# Notebook: a nanobody against RraB

The target was the ribonuclease E inhibitor RraB, from the Rhizobium/Agrobacterium group.

Target sequence: MDDTFPDDEHGDVLRQMKEQGDDLSAPRDVDFSVVFPDEASAQSFIEIMKTHFDKIRYSKIETLEQPTWDVTATRFMIPSYREITQMEQLLGNAAAEFGGENDGWGCFSVIK

Starting nanobody sequence: EVQLVESGGGLVQAGGSLRLSCVASGIVFSGMYMAWYRQPPGNERDWVATIYRGSTNYADSVKGRFTVSRDNAKNTLYLQMNSLEPEDTATYYCWDRRREIWGQGTLVTVSS

Modelled complex:
């Protein structure tokens, strides 16, 4: 069971969730983050991606050396390795056209 | 339930070191934006340090003395504080940007 997760960042997080009793078959809100160098780029990205997510919001990150806009897109889904990886690829490919890049994902635990 | 719990605060002499920890429960993160803030007595909460994926940034007043890091497998954010000064006296908070969740804080007192 634990050996079914790849030995990478996503796999490590999913393995830790399972070891702590998370029910990985239960869907939950999963947040994905993508960052952009300017607001217009973030807005353009949101416009093309909004149909893939239940909710998208953005805000400026004032605590980085360069001005950065964080787009957080939320989807109710099962957090499988495959689904997380596919969603990150979708977001990253779209973001690259606007100078953006992935910044990770997160969710609440669902403990059985 | 969701919580961020800071620890490691205490009384230390100027020039000393402390390591703060922030343990998250009820949420998990991989590459998510997290930060340390501090609130000096009688003052507003000030930004200290930010970490997201592979990047870090620091307030000018702590650069070179503080180091933020995290261990996703332990769901823990750290702040290593070296060469502490009386001006570093504050309650230190960790913050999860994506969920807008604050910890309850840990008090650091630096005596001259």
């Amino acid at each position: 069971m634990d050996d079914t997760f790849p030995d990478d960042e996503h796999g490590d997080v999913l393995r830790q969730m399972k070891e702590q009793g998370d029910d990985l078959s239960a869907p939950r809100d999963v947040d994905f983050s993508v960052v952009f160098p300017d607001e217009a780029s973030a807005q353009s990205f949101i416009e093309i991606m909004k149909t893939h997510f239940d909710k998208i919001r953005y805000s400026k990150i004032e605590t980085l050396e360069q001005p950065t806009w964080d787009v957080t897109a939320t989807r109710f889904m099962i957090p499988s390795y495959r689904e997380i990886t596919q969603m990150e690829q979708l977001l990253g490919n779209a973001a690259a056209e606007f100078g953006g890049e992935n910044d990770g994902w997160g969710c609440f635990s669902v403990i059985k | 339930e969701v919580q961020l719990v800071e620890s490691g605060g205490g009384l230390v002499q100027a020039g000393g070191s402390l390591r703060l920890s922030c343990v998250a429960s009820g949420i998990v993160f991989s590459g998510m934006y997290m930060a340390w803030y501090r609130q000096p007595p009688g003052n507003e909460r000030d930004w200290v340090a930010t970490i997201y994926r592979g990047s870090t940034n620091y307030a000018d007043s702590v650069k070179g003395r503080f180091t933020v890091s995290r261990d996703n497998a332990k769901n823990t954010l750290y702040l290593q504080m070296n060469s502490l000064e009386p001006e570093d006296t504050a309650t230190y908070y960790c913050w999860d940007r994506r969920r807008e969740i604050w910890g309850q804080g840990t008090l650091v007192t630096v005596s001259s």

Residues are numbered sequentially along each chain. Everything said here about structure or binding comes from computational structure prediction; none of it was measured in a laboratory.

1. The first mutant was Y52R. In the starting nanobody, Y52 sat in CDR2 and packed on the target's L64 and D103. The Y52R variant is likely to bind the target much more avidly than the parent, and the swap was carried forward. R52 kept the contacts with L64 and D103 and added salt bridges to E101 and D103. The likely reason is charge: tyrosine was neutral, while arginine brought a positive group to two acidic residues.

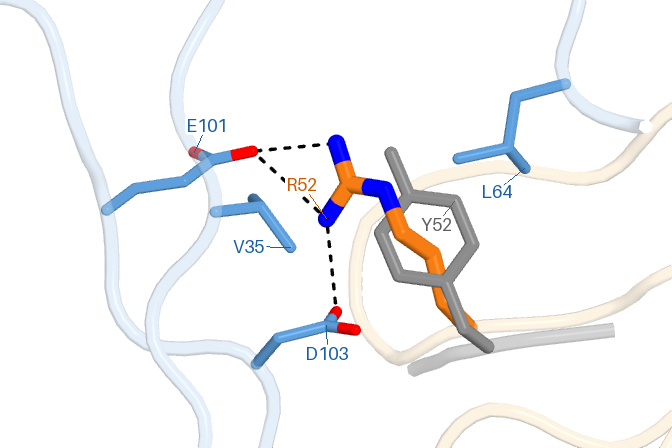
Close-up of Y52R with target residues V35, L64, E101 and D103; the old side chain is gray, the new one orange and the target's residues blue. Dashes in these pictures mark polar contacts in a single prediction; the text counts only contacts that most of the models share.

2. M32E/R53K came next. M32, in CDR1, packed on the target's W105. R53, in CDR2, made salt bridges to E9 and E88, packed on D103 and bonded to it through its own backbone. My guess is that M32E/R53K leaves binding unchanged, so the parent stayed as it was. E32 touched G104 and W105, while K53 had only slight contact with N102 and D103. Losing R53's salt bridges without a predicted penalty suggests they added little, though the paired swap could hide opposing effects.

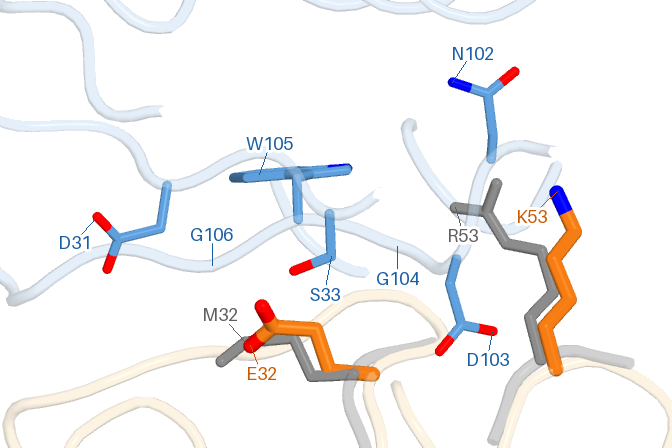
Close-up of M32E/R53K with target residues D31, S33, N102, D103, G104, W105 and G106.

3. M32G/R99Y changed CDR1 and CDR3 together. M32 again started out packed on W105. R99 formed a salt bridge with the target's D31 and packed on F108. In the M32G/R99Y variant, the binder's hold on the target is predicted to be stronger, and both swaps joined the parent. G32 formed a backbone-to-backbone hydrogen bond with D103. Y99 still reached D31, now by a hydrogen bond, and packed on C107 and F108 while its side chain bonded to the backbone of G106 and C107. Tyrosine probably suited this mixed surface because it is both aromatic and polar, but the pair was never split.

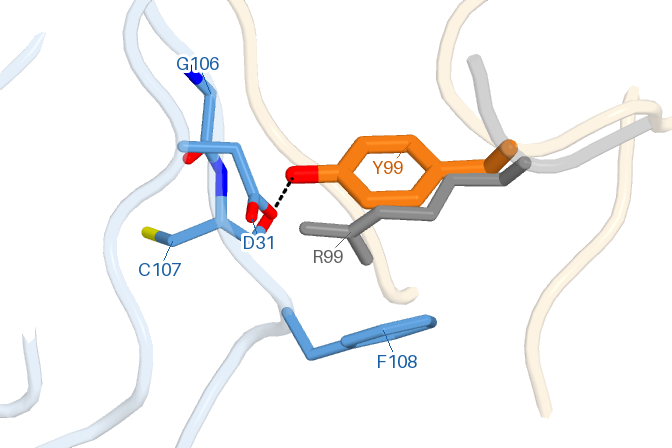
Close-up of R99Y with target residues D31, G106, C107 and F108.

4. The next mutant was F29W/R97L. F29, in CDR1, lay at the edge of the interface, with light contact to V13, W105 and G106. R97, in CDR3, bonded to S59, formed a salt bridge with D70 and packed on I61 and D70. F29W/R97L appears to have no effect on binding to the target, and neither swap was kept. W29 stayed in the same marginal place. L97 lost the polar bonds but still packed on I61 and D70, so greasy contact may have made up for the missing charge.

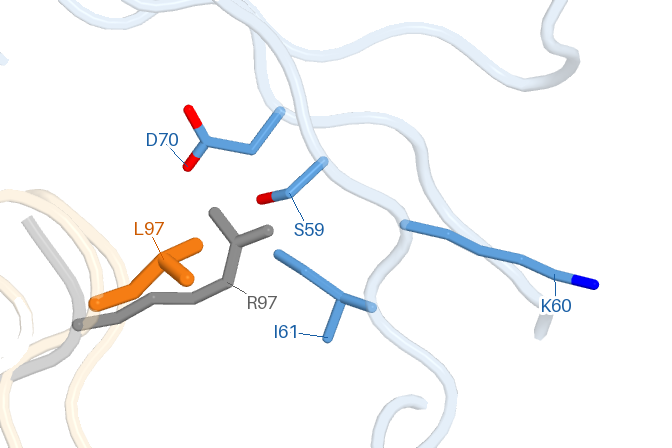
Close-up of R97L with target residues S59, K60, I61 and D70.

5. S30H was tried alone. S30, in CDR1, hydrogen-bonded to E9 on a target helix, packed on W105 and paired with W105 backbone to backbone. The S30H variant is likely to bind the target about as well as the parent, which was retained. H30 kept both bonds and spread over E9, H10, V13 and W105. The wider contact brought no predicted gain; the contacts alone don't say why.

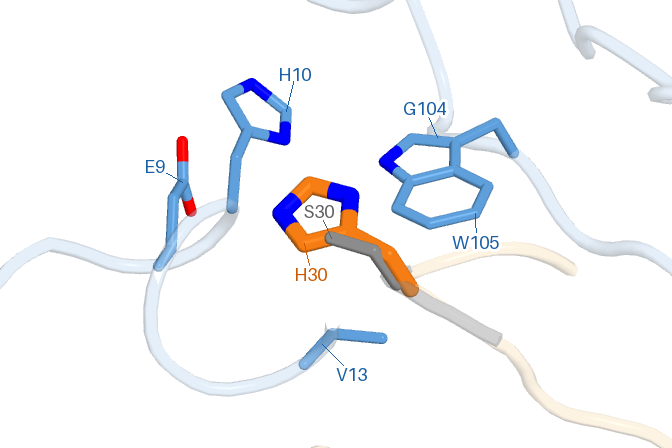
Close-up of S30H with target residues E9, H10, V13, G104 and W105.

6. S30F/T50S returned to position 30 and added a CDR2 swap. S30 had the contacts just described; T50 bonded to T63 and packed on L64. My guess is that S30F/T50S strengthens binding, and both swaps entered the parent. F30 packed on E9, H10, V13 and W105 and kept the backbone pairing with W105, though the side-chain bond to E9 was gone. S50 bonded to the backbone of T63. Histidine had covered the same four residues without benefit, so phenylalanine's less polar ring may be what helped, unless T50S contributed.

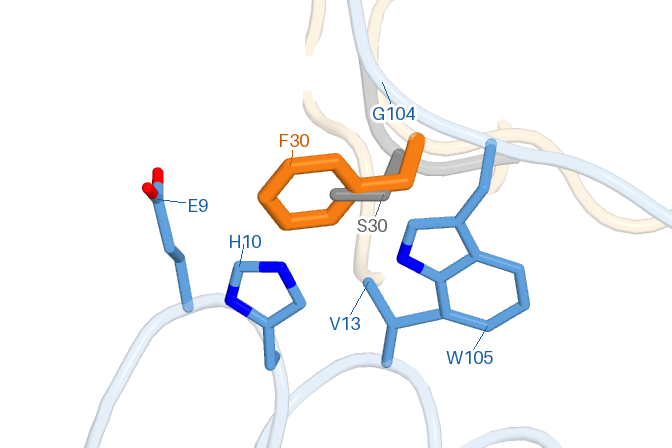
Close-up of S30F with target residues E9, H10, V13, G104 and W105.

7. Y33K was another single swap. Y33, in CDR1, packed on the target's I61 and L64 and hydrogen-bonded to T63. In the Y33K variant, the binder's hold on the target is predicted to be weaker, and tyrosine stayed. K33 had only faint contact with I61, T63 and D103. Nearby, W47 and S50 lost their contacts with T63, and R52 exchanged its E101 salt bridge for one with D70. Lysine has no aromatic ring to replace tyrosine's packing, which probably explains at least part of the loss.

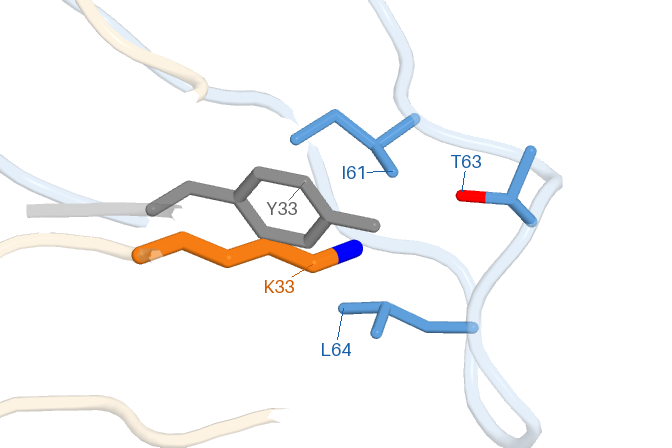
Close-up of Y33K with target residues I61, T63 and L64.

8. R97P tested CDR3 again. In the parent, R97 bonded to S59, packed on I61 and formed a salt bridge with D70. R97P appears to impair binding to the target, so R97 was kept. P97 made no steady contact with the target, and R52 turned to D70 much as it had in the previous mutant. L97 had kept its packing on I61 and matched its parent, whereas proline is small and uncharged and kept neither packing nor polar bonds. That lost contact is the likeliest cause.

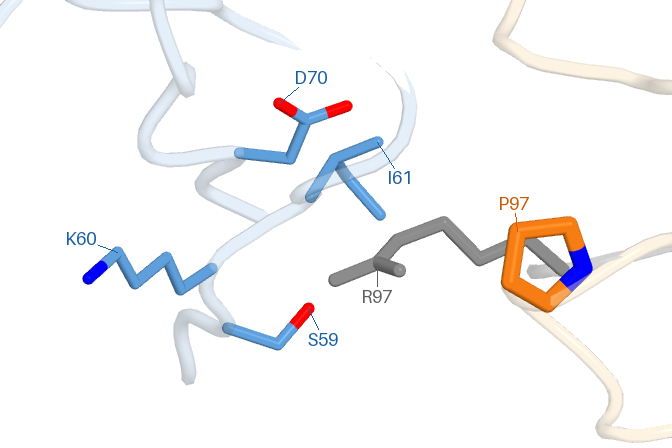
Close-up of R97P with target residues S59, K60, I61 and D70.

9. S55P/R98I joined a CDR2 swap to a CDR3 swap. S55 only grazed L64. R98 was busy: it packed on D31, W105 and G106, its side chain bonded to S33 and to the backbone of W105, and its own backbone bonded to R57. The S55P/R98I variant is likely to bind the target about as well as the parent, which was left alone. P55 lost its slight contact. I98 still packed on D31, S33 and W105 and kept the backbone bond to R57, so its packing may have offset the lost side-chain bonds. R52 again moved from E101 to D70, this time without a predicted loss.

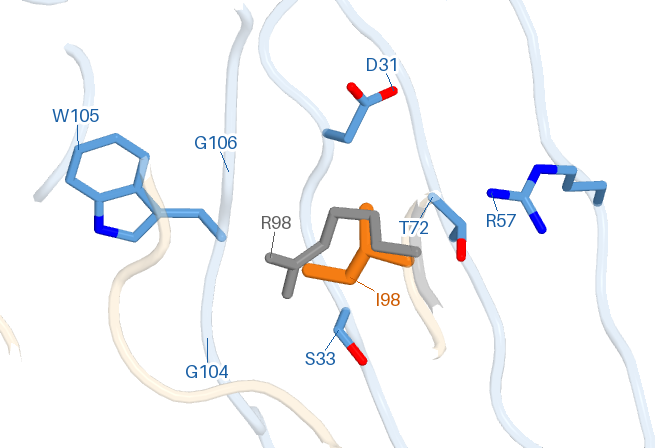
Close-up of R98I with target residues D31, S33, R57, T72, G104, W105 and G106.

10. S50G removed a side chain from CDR2. S50's one listed contact was a hydrogen bond to the backbone of the target's T63. My guess is that S50G leaves binding unchanged, and serine remained in the parent. G50 had no steady contact, but Y33 picked up a bond to the backbone of T63. That replacement may have covered the loss.

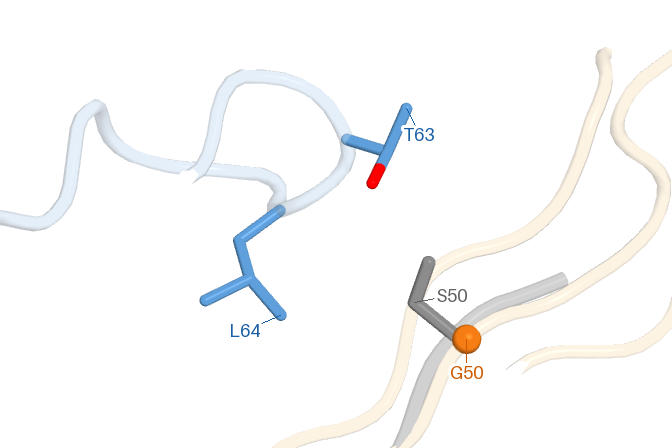
Close-up of S50G with target residues T63 and L64.

11. F30W/R53G paired a larger aromatic with a lost side chain. F30 packed on E9, H10, V13 and W105. R53 held salt bridges to E9 and E88, along with packing and a backbone bond at D103. In the F30W/R53G variant, the binder's hold on the target is predicted to be weaker, and neither swap was adopted. W30 kept F30's contacts and added G104 and a bond to E9, while G53 merely grazed D103. The removal of arginine's charge beside acidic residues is a plausible cause, but a poor fit for the bulkier tryptophan can't be ruled out.

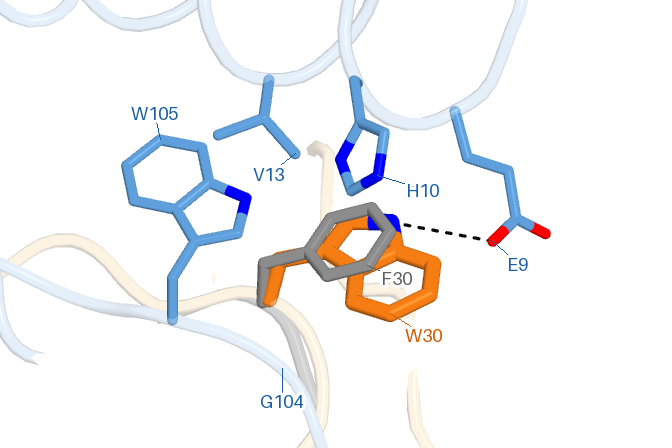
Close-up of F30W with target residues E9, H10, V13, G104 and W105.

12. I27L/F29D altered two CDR1 positions. I27 packed on the target's F108; F29 lay lightly against W105 and G106. I27L/F29D appears to have no effect on binding to the target, so the parent was unchanged. L27 still packed on F108, as expected of a similar greasy side chain, and D29 remained marginal. The backbone bond between G32 and D103 disappeared, as did Y33's packing on I61, yet no predicted cost followed. The contacts don't explain that tolerance.

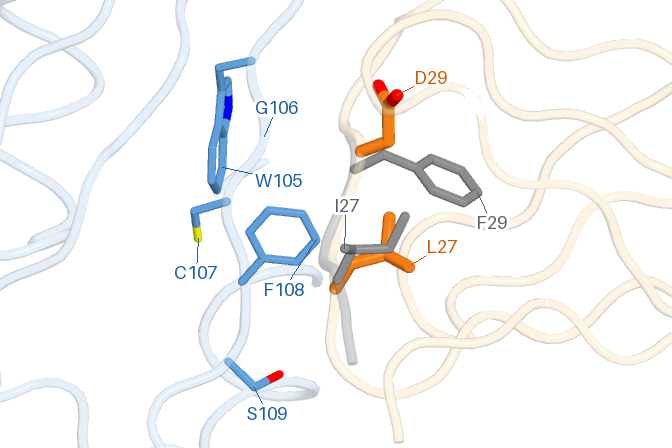
Close-up of I27L/F29D with target residues W105, G106, C107, F108 and S109.

13. I27N/F30H placed two more polar side chains in CDR1. I27 packed on F108, and F30 covered E9, H10, V13 and W105. The I27N/F30H variant is likely to bind the target much less avidly than the parent, and both swaps were dropped. N27 still touched F108. H30 gained a bond to E9 but lost its packing on H10. These contact changes look too small for the predicted drop; polar asparagine against greasy F108 may be part of the answer.

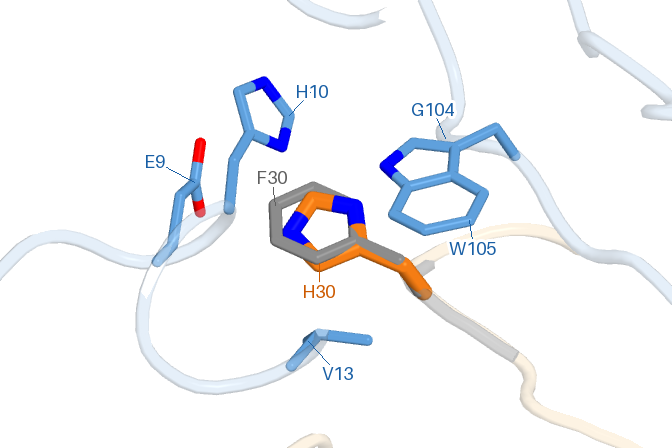
Close-up of F30H with target residues E9, H10, V13, G104 and W105.

14. F30R/G32M followed. F30 had its four packing contacts and its backbone pairing with W105, while G32 paired backbone to backbone with D103. My guess is that F30R/G32M weakens binding severely, and the parent stood. R30 gained a salt bridge with E9 but lost W105 and H10. M32 only brushed D103, and R53 lost its salt bridges to E9 and E88. Two positive side chains near E9 probably competed, so the new charge was no clear gain. The share owed to each swap is unknown.

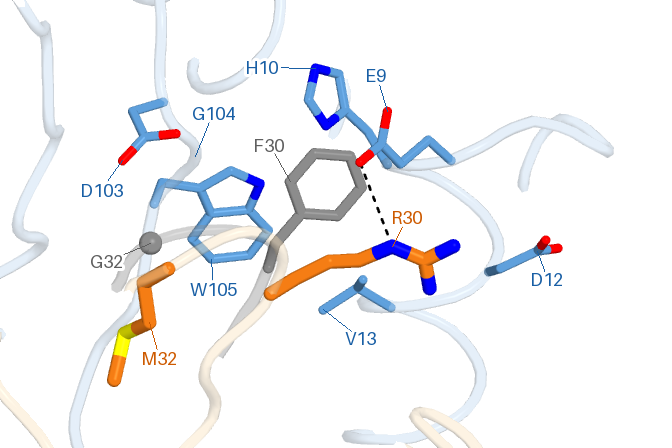
Close-up of F30R/G32M with target residues E9, H10, D12, V13, D103, G104 and W105.

15. G26D/F29I worked at the start of CDR1. G26 paired backbone to backbone with the target's S109, and F29 had its usual light contact with W105 and G106. In the G26D/F29I variant, the binder's hold on the target is predicted to be unchanged, and neither swap was carried forward. D26 kept the pairing and gained a second bond to S109 through its backbone. I29 just grazed W105. Since the bonding at 26 ran through the backbone, a new side chain there may have mattered little.

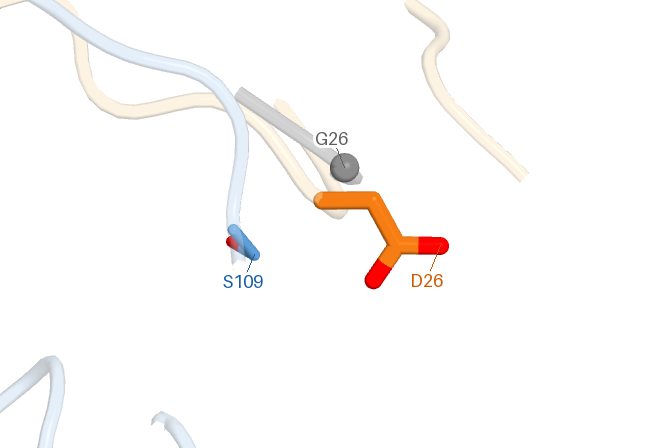
Close-up of G26D with target residue S109.

16. G26T/G32S replaced two glycines. G26 paired with S109 and G32 with D103, both backbone to backbone. G26T/G32S appears to impair binding to the target badly, and both glycines stayed. T26 kept its bond to S109. S32 lost the pairing with D103 and had only slight contact with D103 and W105. The added side chain at 32 may have been unwelcome, but the missing bond can't be the whole story, because I27L/F29D lost it too without a predicted penalty.

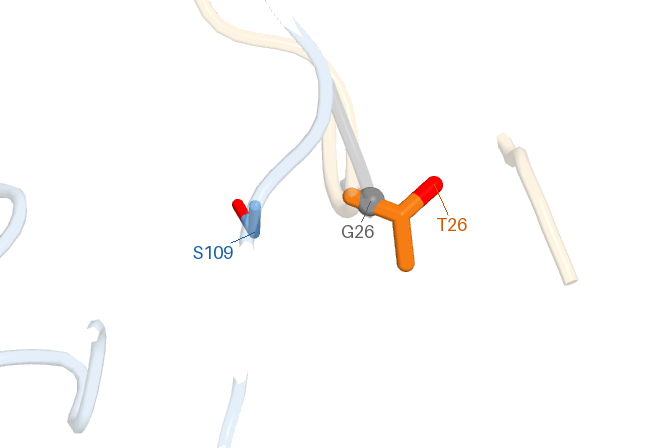
Close-up of G26T with target residue S109.

17. R98K kept the positive charge in CDR3. R98 packed on D31, W105 and G106, bonded through its side chain to S33 and the backbone of W105, and bonded through its own backbone to R57. The R98K variant is likely to bind the target about as well as the parent, so arginine was retained. K98 kept everything except the bond to the backbone of W105, and R53 lost its salt bridge with E9. The similar size and charge of lysine probably preserved enough of the contact.

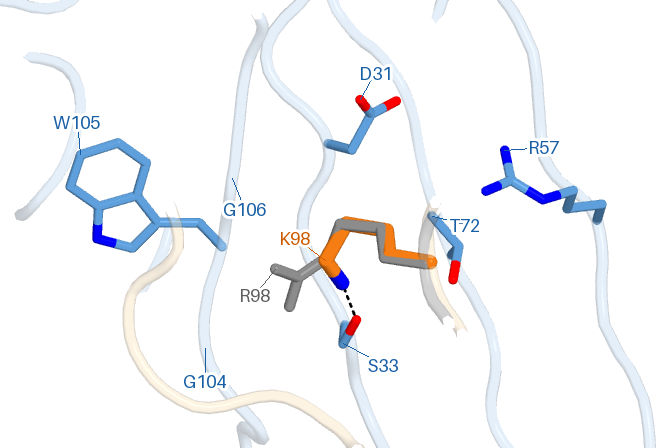
Close-up of R98K with target residues D31, S33, R57, T72, G104, W105 and G106.

The overall best was therefore the parent carrying S30F, M32G, T50S, Y52R and R99Y, predicted to bind far better than the starting nanobody.

Final nanobody sequence: EVQLVESGGGLVQAGGSLRLSCVASGIVFFGGYMAWYRQPPGNERDWVASIRRGSTNYADSVKGRFTVSRDNAKNTLYLQMNSLEPEDTATYYCWDRRYEIWGQGTLVTVSS

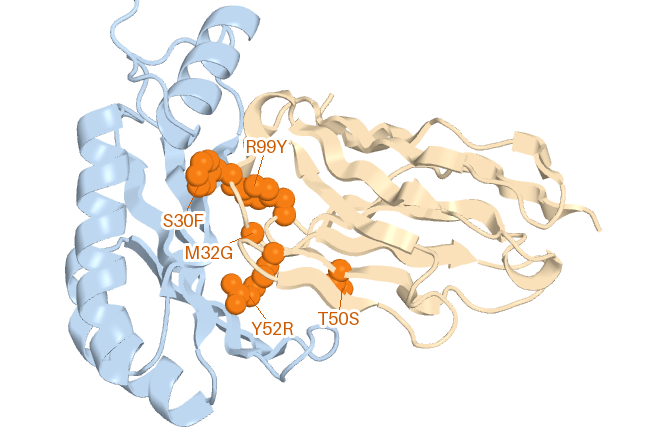
The whole final complex, with the target pale blue, the binder pale orange and the side chains that differ from the start shown as orange spheres.

**What this target wants from a binder**

The clearest lesson in the predictions is at position 52, where a positive side chain suits the target's acidic E101 and D103. Position 33 favors an aromatic that can also bond, set against I61, L64 and T63; lysine was a poor substitute. Position 97 needs a side chain long enough to pack on I61: arginine does this, leucine seemed to manage, and proline did not.

At position 30, facing E9, H10, V13 and W105, the predictions favor phenylalanine. Serine and histidine looked equivalent to each other, and the later histidine, tryptophan and arginine mutants all lost ground, though each carried a second swap. Glycine at 32 and tyrosine at 99 arrived together, so their shares are unknown; both later mutants that filled position 32 fared much worse, again with a partner swap. Position 27 seems to want a greasy side chain against F108, with the same caution about asparagine.

Other places look forgiving. Position 98 accepted lysine, and isoleucine in a paired mutant; position 50 accepted glycine; position 29 took several side chains without apparent harm. At 53, arginine's salt bridges are reasonable to keep, but the evidence for needing them is mixed. The predictions favor avoiding proline at 97, lysine at 33, and extra positive charge at 30, where arginine already sits nearby at 53.